# Minibinder substitutions against a Pseudonocardia NTF2 family protein

The target is a nuclear transport factor 2 family protein from Pseudonocardia.

Target sequence: MTDIQAFADRYVAIWNEADPATRRAAVDELWAPDATEYTDTREHRGHAALRERVRSSHDELVADKGYRFHRDGPAHGHHGTVAFRAVMRPAAGGDVEWSALIVARLDDEGRIREDHQFALAP

Starting binder sequence: MSEAEEAFLRRFEDFADERIRRARRTGSPSSVAYLQQHYSRARELFARLAREDLDGAEYILEFYMRSQR

Computed backbone of the complex, before any changes:
């Protein structure tokens, strides 16, 4: 049985990780080599694109603007599909300023084959 | 596809259609185009989930619809 709560925590933690080498390694471990992430406007296929996708969001939102990501509530899963909510709020304190529903489809090794971020309306 | 799977996808499509109708009344053409692409992607995902595991797909759809309010 895949520990879907730990998976969701690892997913969120990548976006908060300040060390570039650690963050890149986490991307390579979490996503399968040919995985695709779909956001509302783009898709990012393969480790190189995923590393850049994660780096860009971390640098802008966490490092530059001082936000931090958290899981919002429990993860839910069924037969290799995991869904959970993620939220963004100021690390110094404050209200949620962005949230998304994350749906990830995992391979037999528990790595992401594809994931979807569905940004939530305020 | 089973009748249950068809009913599931109809629930999603009814939700998406209402959101698009609202956007056509109040939004720009680019906002409508964005939502059409968004719901097309979501529909494809939910069709795959329902075929593999309808009970799981219904569980995930609940969270999706609540998140899109």
């Amino acid at each position: 049985m895949t520990d879907i709560q730990a998976f969701a925590d690892r997913y969120v933690a990548i976006w908060n990780e300040a060390d570039p080498a650690t963050r890149r390694a986490a991307v390579d471990e979490l996503w399968a080599p040919d995985a695709t992430e779909y956001t509302d406007t783009r898709e990012h296929r393969g480790h190189a694109a995923l590393r850049e996708r994660v780096r860009s969001s971390h640098d802008e939102l966490v490092a530059d603007k001082g936000y931090r990501f958290h899981r919002d509530g429990p993860a839910h899963g069924h037969h290799g599909t995991v869904a959970f909510r993620a939220v963004m709020r100021p690390a110094a304190g404050g209200d949620v300023e962005w949230s998304a529903l994350i749906v990830a489809r995992l391979d037999d090794e528990g790595r992401i084959r594809e994931d979807h971020q569905f940004a939530l309306a305020p | 596809m089973s009748e249950a799977e068809e009913a599931f996808l109809r629930r999603f499509e009814d939700f998406a259609d209402e959101r698009i109708r609202r956007a056509r009344r109040t939004g720009s053409p680019s906002s409508v185009a964005y939502l059409q692409q968004h719901y097309s992607r979501a529909r494809e995902l939910f069709a795959r989930l329902a075929r593999e595991d309808l009970d799981g797909a219904e569980y995930i759809l609940e969270f999706y619809m609540r998140s899109q309010r």

All structures and effects described here come from a computational model and have not been verified by measurement.

## 1. Positions 34, 42, 49 and 59

The first design applies p.Tyr34Pro/p.Ala42Glu/p.Leu49Tyr/p.Tyr59Glu to the starting binder. In helix 2, Tyr34 hydrogen-bonds to target Asp40, Ala42 rests on target Phe118, and Leu49 meets target Thr81. In helix 3, Tyr59 hydrogen-bonds to target His76.

The result is a poorer predicted binder, and the starting sequence remains the current lead. The model cannot place the variant reliably. Proline within a helix and a charge against an aromatic ring are both plausible liabilities, but the four effects cannot be separated.

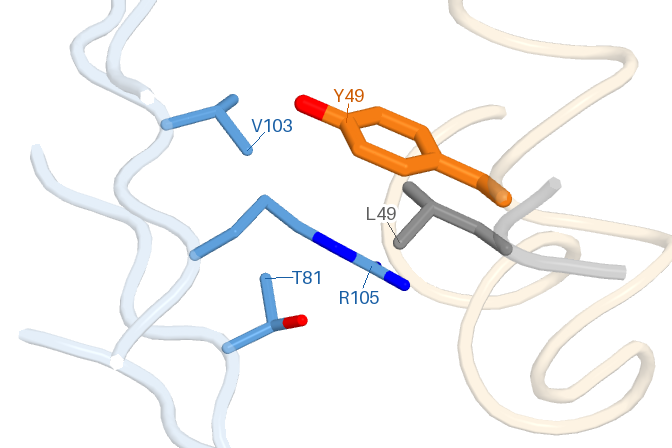
The p.Leu49Tyr site with target Thr81, Val103 and Arg105, showing the old side chain in gray, the new one in orange and target residues in blue. Each close-up shows one of several predicted models, with close polar atoms joined by dashes; the text goes by what most predictions agree on, which may be fewer bonds.

## 2. Position 68

The substitution p.Gln68Phe changes the end of helix 3, where the glutamine only grazes target Ala119 and Leu120.

The predicted effect is positive, and this design becomes the current lead. Phe68 lies against target Leu101, Phe118, Ala119 and Leu120. Covering this hydrophobic patch with a ring probably outweighs two losses elsewhere: the hydrogen bond from binder His38 to target Asp40, and the contact of binder Tyr64 with target Phe118.

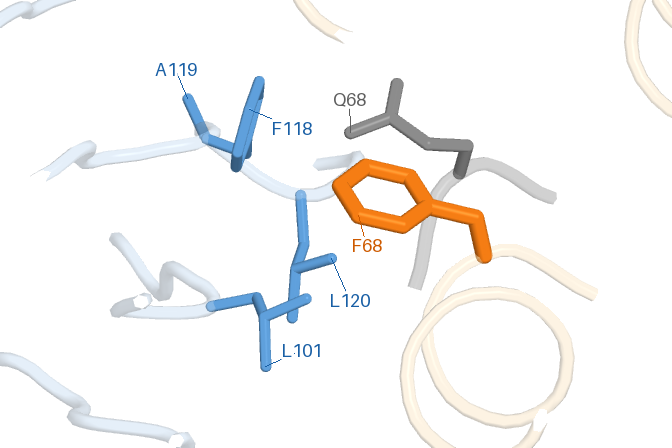
The p.Gln68Phe site with target Leu101, Phe118, Ala119 and Leu120.

## 3. Positions 34, 38, 55 and 63

Next comes p.Tyr34Phe/p.His38Glu/p.Asp55Glu/p.Phe63Val. Tyr34 hydrogen-bonds to target Asp40, and His38 touches target Phe118. In helix 3, Asp55 hardly reaches target His78, while Phe63 spreads over target His76, Ala83, Phe84, Arg85 and Leu101.

Together these are expected to enhance affinity, and all four are carried forward. The longer Glu55 rests on target His78, and binder Tyr64 regains target Phe118. However, Phe34 gives up the hydrogen bond, Glu38 brings a like charge near target Asp40, and Val63 keeps only target His76. These mixed changes do not readily explain the gain.

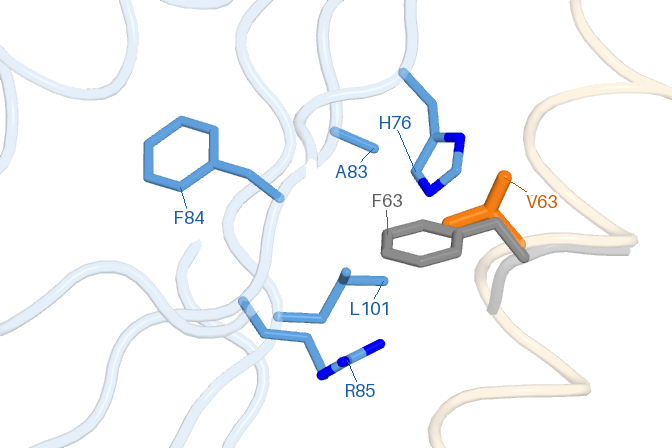
The p.Phe63Val site with target His76, Ala83, Phe84, Arg85 and Leu101.

## 4. Positions 37 and 59

This design carries p.Gln37His/p.Tyr59Val. Gln37, in helix 2, brushes target Thr41. Tyr59 lies along target His76, Gly77 and His78, with a hydrogen bond to the first.

It is superior by the score and takes over as the current lead. His37 sits against target Asp40 and hydrogen-bonds to its backbone. Val59 makes little contact, but neighboring Ile60 now reaches target Ala83 and Val103, and binder Phe68 recovers a contact with target Leu101. The new hydrogen bond, a closer fit of helix 3, or both may be responsible.

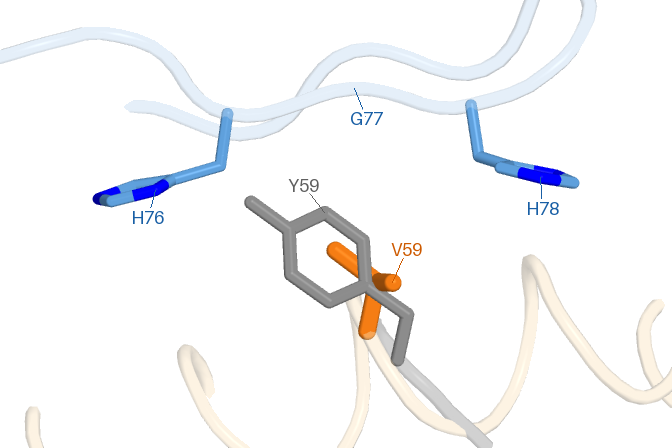
The p.Tyr59Val site with target His76, Gly77 and His78.

## 5. Position 48

The substitution p.Arg48Glu reverses a charge in helix 2. Arg48 forms a salt bridge with target Glu114 but also sits near the positive target Arg105.

The predicted effect is neutral, so the current lead stays. Glu48 pairs with target Arg105 and lies close to target Glu114. Either charge meets one attraction and one repulsion, which probably makes the exchange even.

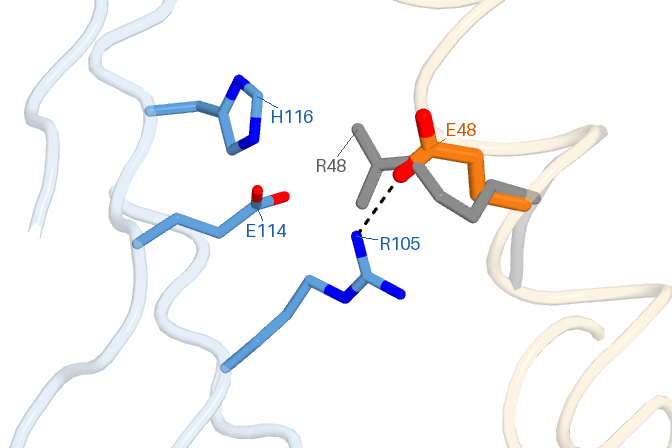
The p.Arg48Glu site with target Arg105, Glu114 and His116.

## 6. Positions 41 and 52

Two helix 2 charges are reversed in p.Arg41Glu/p.Glu52Arg. Arg41 hydrogen-bonds to the backbone of target Tyr38, Thr39 and Gln117 and leans on target Asp40 and Phe118. Glu52 forms a salt bridge with target Arg105.

The pair is expected to reduce affinity sharply and is dropped. Glu41 scarcely reaches the target and cannot donate arginine's side-chain hydrogen bonds, while Arg52 faces a like charge in target Arg105. Both changes probably cost something, in unknown proportions.

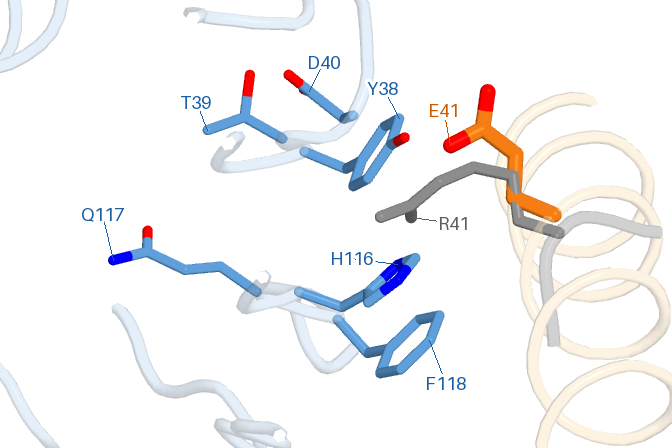
The p.Arg41Glu site with target Tyr38, Thr39, Asp40, His116, Gln117 and Phe118.

## 7. Position 8

The substitution p.Phe8Leu falls in helix 1, where the phenylalanine has no consistent contact with the target.

Predicted binding is essentially unchanged, and Phe8 is kept. Leu8 also stays clear of the target, which likely explains the indifference. A hydrogen bond appears between binder Glu38 and the backbone of target Ala119, without evident benefit.

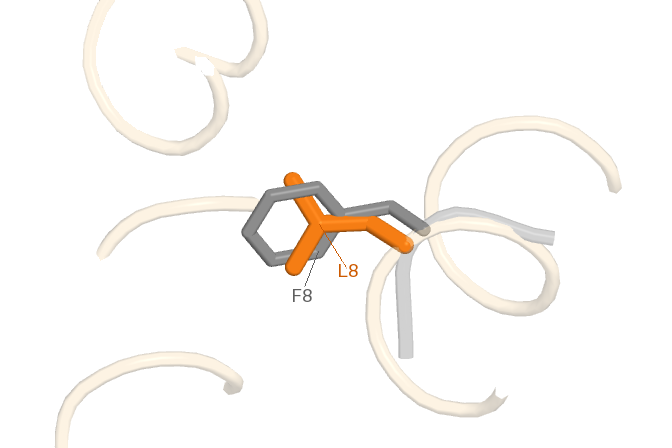
The p.Phe8Leu site, with no target residue near enough to be drawn.

## 8. Position 45

In p.Leu45Ala, the residue replaced sits midway along helix 2, against target Val103, His116 and Phe118.

This design is a much poorer predicted binder and is set aside. Ala45 still touches target His116 and Phe118 but falls short of Val103. Binder Leu49 also loses target Thr81, and binder Asp53 loses its hydrogen bond to target His78. As the only substitution, it shows that the model depends heavily on Leu45, probably because its bulk fills a hydrophobic space and seats the helix.

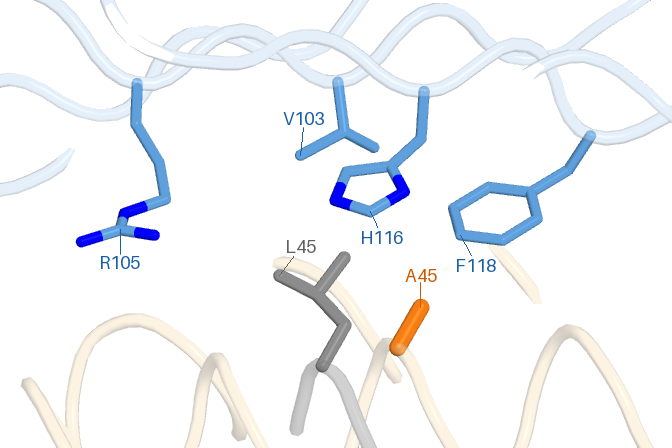
The p.Leu45Ala site with target Val103, Arg105, His116 and Phe118.

## 9. Positions 34 and 55

The design p.Phe34Met/p.Glu55Leu alters opposite edges of the interface. Phe34 lightly touches target Asp40 and Ala119, and Glu55 rests on target His78.

It is inferior by the score, leaving the current lead in place. Met34 makes no lasting contact, and Leu55 only skims target His78. Binder Arg41 gains a salt bridge with target Asp40 but loses its hydrogen bond to the backbone of target Thr39. Looser contact at either edge could account for the decline.

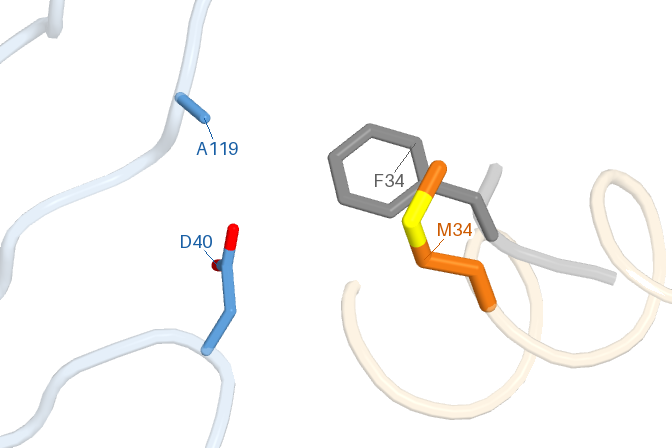
The p.Phe34Met site with target Asp40 and Ala119.

## 10. Positions 38 and 55

Here the substitutions are p.Glu38Ile/p.Glu55Asp. Glu38 lies near the like charge of target Asp40, and Glu55 contacts target His78.

The predicted effect is strongly negative, and neither is kept. Ile38 removes the repulsion but puts a nonpolar group against target Asp40, while the shorter Asp55 nearly loses target His78. Binder Arg41 again trades its bond to the target Thr39 backbone for other interactions, including a salt bridge with target Asp40. That rearrangement may matter, though the contacts do not clearly explain so large a drop.

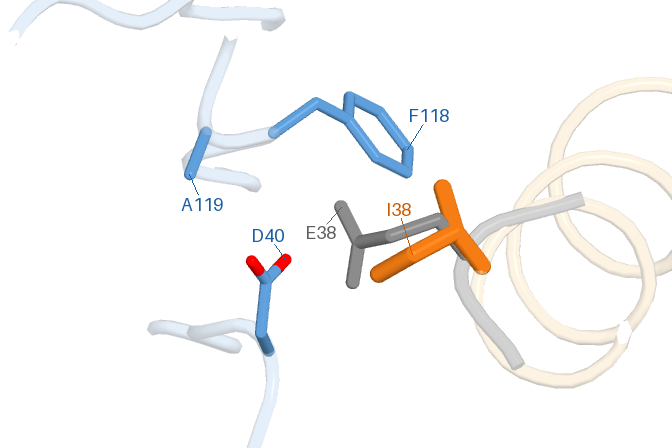
The p.Glu38Ile site with target Asp40, Phe118 and Ala119.

## 11. Positions 59 and 60

Adjacent helix 3 residues change in p.Val59Met/p.Ile60Gln. Val59 just reaches target His76 and Gly77, whereas Ile60 sits on target Thr81, Ala83 and Val103.

The design is far inferior by the score and goes no further. Met59 contacts target His78, and Gln60 hydrogen-bonds to the backbone of target Thr81 but leaves Ala83 and Val103. A polar amide is probably a poor replacement for isoleucine on this largely nonpolar surface, although Met59 may contribute.

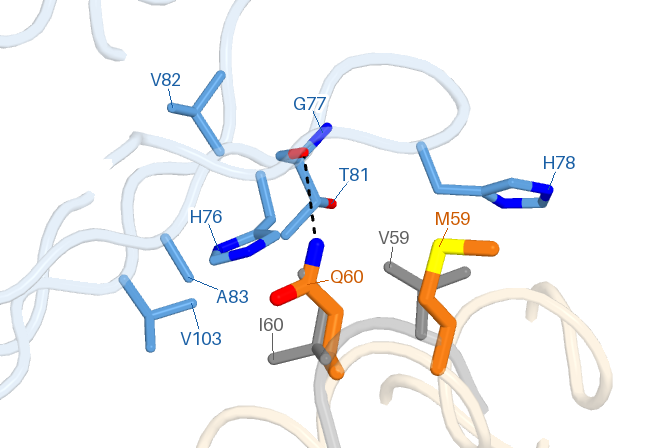
The p.Val59Met/p.Ile60Gln sites with target His76, Gly77, His78, Thr81, Ala83 and Val103.

## 12. Positions 42 and 60

In p.Ala42Thr/p.Ile60Met, the outgoing residues are Ala42, against target Phe118, and Ile60, against target Thr81, Ala83 and Val103.

The combination is expected to reduce affinity, so the current lead stands. Thr42 keeps target Phe118. Met60 touches target Gly77, Thr81 and Ala83 but, like glutamine, misses Val103, suggesting that isoleucine's shape matters as well as its hydrophobicity. Binder His37 and Arg41 each lose a hydrogen bond to the target backbone, possibly because the larger Thr42 nudges helix 2.

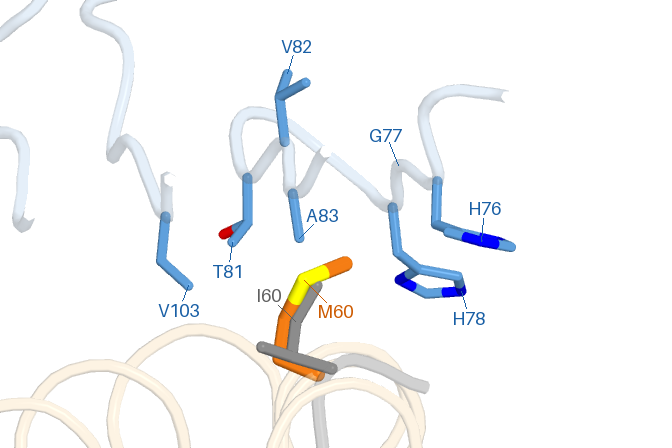
The p.Ile60Met site with target Gly77, Thr81, Ala83 and Val103.

## 13. Positions 42, 45, 52 and 66

This design combines p.Ala42Lys/p.Leu45Glu/p.Glu52Arg/p.Arg66Leu. Ala42 and Leu45 share target Phe118, and Leu45 also meets target Val103 and His116. Glu52 pairs with target Arg105, while Arg66 in helix 3 grazes target His76.

It is a far poorer predicted binder and is discarded. No dependable bound arrangement emerges. Placing two charges in the hydrophobic center and reversing a salt-bridging residue are likely causes, but none is tested alone.

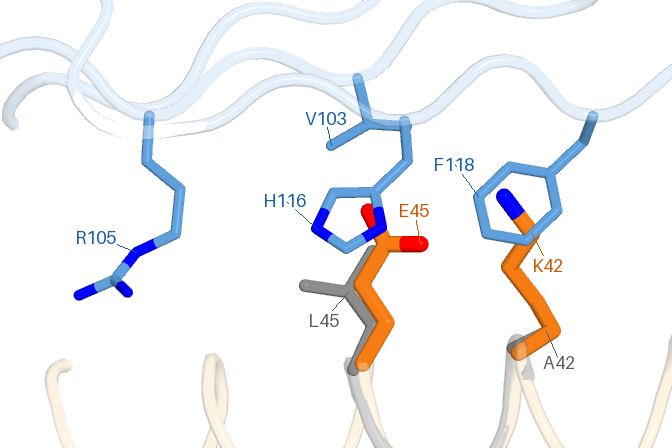
The p.Ala42Lys/p.Leu45Glu sites, overlaid on the earlier design's pose, with target Val103, Arg105, His116 and Phe118.

## 14. Positions 34 and 49

The substitutions p.Phe34Ile/p.Leu49Lys both lie in helix 2. Phe34 brushes target Asp40 and Ala119, and Leu49 rests on target Thr81 and Arg105.

A large reduction in affinity is expected, and the current lead is retained. Ile34 has no persistent target contact, and binder His37 loses its bond to the target Asp40 backbone. Lys49 hydrogen-bonds to target Thr81 and the backbone of target His78 and His79. These bonds may not repay the cost of moving a positive charge out of water near target Arg105.

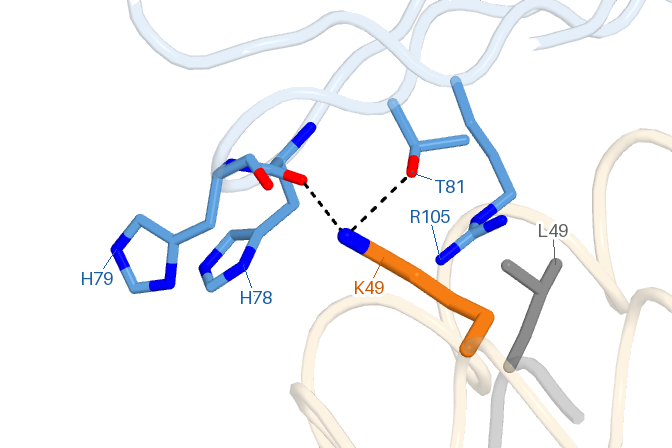
The p.Leu49Lys site with target His78, His79, Thr81 and Arg105.

## 15. Positions 48 and 67

The design p.Arg48Glu/p.Ser67Val pairs the earlier charge reversal with a change late in helix 3. Arg48 lies between target Arg105 and Glu114, and Ser67 makes only slight contact with target Arg85, Leu101 and Leu120.

This is a better predicted binder and becomes the current lead. Glu48 again forms a salt bridge with target Arg105, and Val67 settles against all three residues that serine grazed. Since p.Arg48Glu alone is neutral, the gain likely comes from valine extending the hydrophobic contact beside binder Phe68.

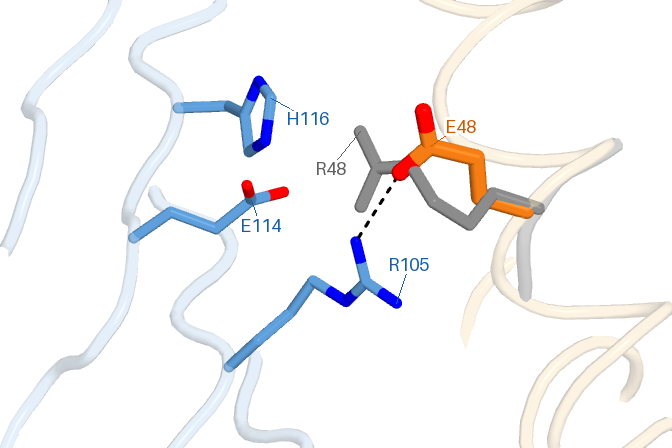
The p.Arg48Glu site with target Arg105, Glu114 and His116.

## 16. Positions 48, 55, 67 and 68

Next is p.Glu48Arg/p.Glu55Asp/p.Val67Ala/p.Phe68Leu. Glu48 pairs with target Arg105, and Glu55 touches target His78. Val67 and Phe68 together cover target Arg85, Leu101, Phe118, Ala119 and Leu120.

The predicted effect is negative, and none is adopted. Arg48 returns to target Glu114, Asp55 barely reaches target His78, and binder Glu52 loses a salt bridge with target Arg113. Ala67 gives up target Leu101, while Leu68 retains only target Leu120. The smaller side chains probably leave too much of the surface uncovered.

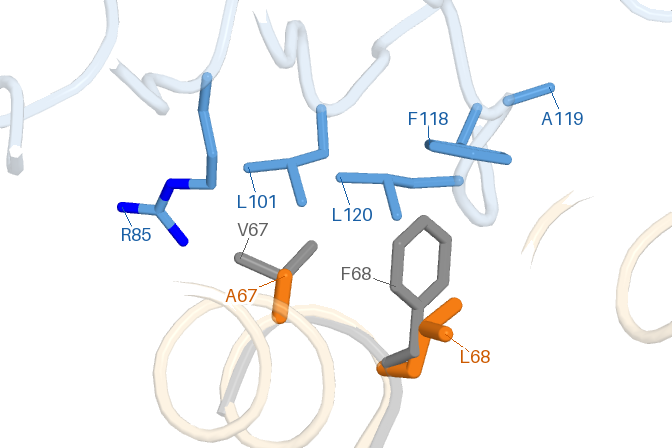
The p.Val67Ala/p.Phe68Leu sites with target Arg85, Leu101, Phe118, Ala119 and Leu120.

## 17. Positions 67 and 68

In p.Val67Tyr/p.Phe68Tyr, both outgoing residues contact target Leu101 and Leu120. Val67 also meets target Arg85, and Phe68 meets target Phe118 and Ala119.

The design is inferior by the score, so the current lead holds. Both tyrosines keep these contacts, and Tyr68 adds hydrogen bonds to the backbone of target Phe118 and Ala119. The contacts therefore do not explain the decline. Crowding at position 67 or the cost of burying a hydroxyl group could be involved.

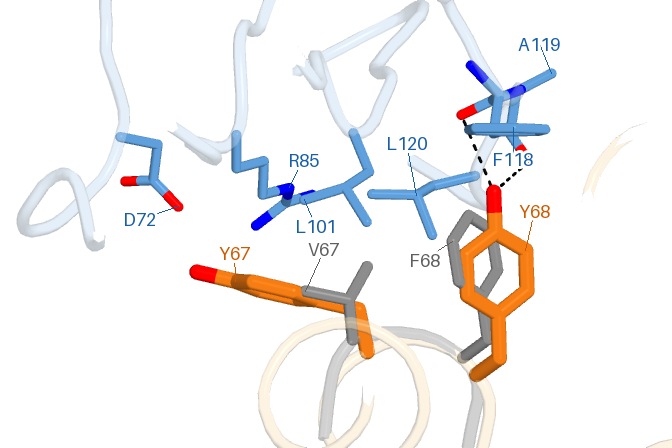
The p.Val67Tyr/p.Phe68Tyr sites with target Asp72, Arg85, Leu101, Phe118, Ala119 and Leu120.

## The final design and what the target favors

Design 15 is the best overall and a far better predicted binder than the start, with a confidently modelled interface. It carries p.Tyr34Phe/p.Gln37His/p.His38Glu/p.Arg48Glu/p.Asp55Glu/p.Tyr59Val/p.Phe63Val/p.Ser67Val/p.Gln68Phe.

Final binder sequence: MSEAEEAFLRRFEDFADERIRRARRTGSPSSVAFLQHEYSRARELFAELAREDLEGAEVILEVYMRVFR

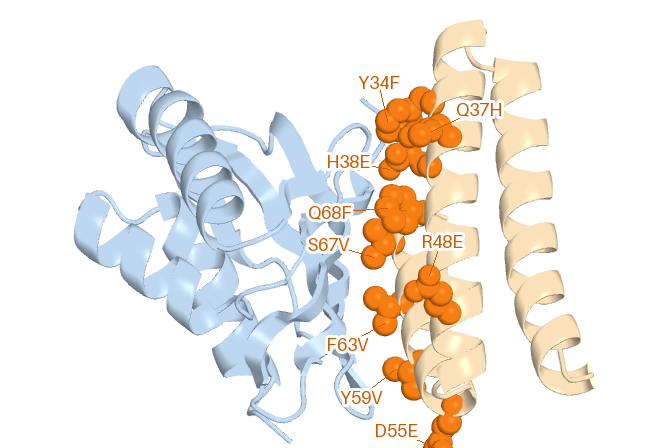
The final complex, with the target in pale blue, the binder in pale orange and side chains that differ from the start as orange spheres.

The predictions favor nonpolar side chains from helices 2 and 3 laid across the target's strands. The clearest evidence is for binder Leu45 on target Val103, His116 and Phe118, and for binder Phe68 and Val67 on the patch around target Leu101 and Leu120. Binder Ala42, Leu49, Ile60 and Tyr64 complete this surface. Replacements at 42, 49 and 60 fare worse, though always alongside other substitutions, and Tyr64 is never varied.

Around this center, the predictions favor binder His37 and Arg41 hydrogen-bonding to the target backbone, a long acidic Glu55 against target His78, and Glu52 paired with target Arg105 and Arg113. These preferences also come from combined substitutions. Binder position 48 accepts either charge, and the lead tolerates small valines at 59 and 63.

The modelled results argue against shrinking Leu45, putting charged or polar groups on the nonpolar face, reversing the charges at 41 and 52 together, or placing tyrosines at both 67 and 68. Added hydrogen bonds do not by themselves improve predicted binding, and a close hydrophobic fit appears to be the better guide.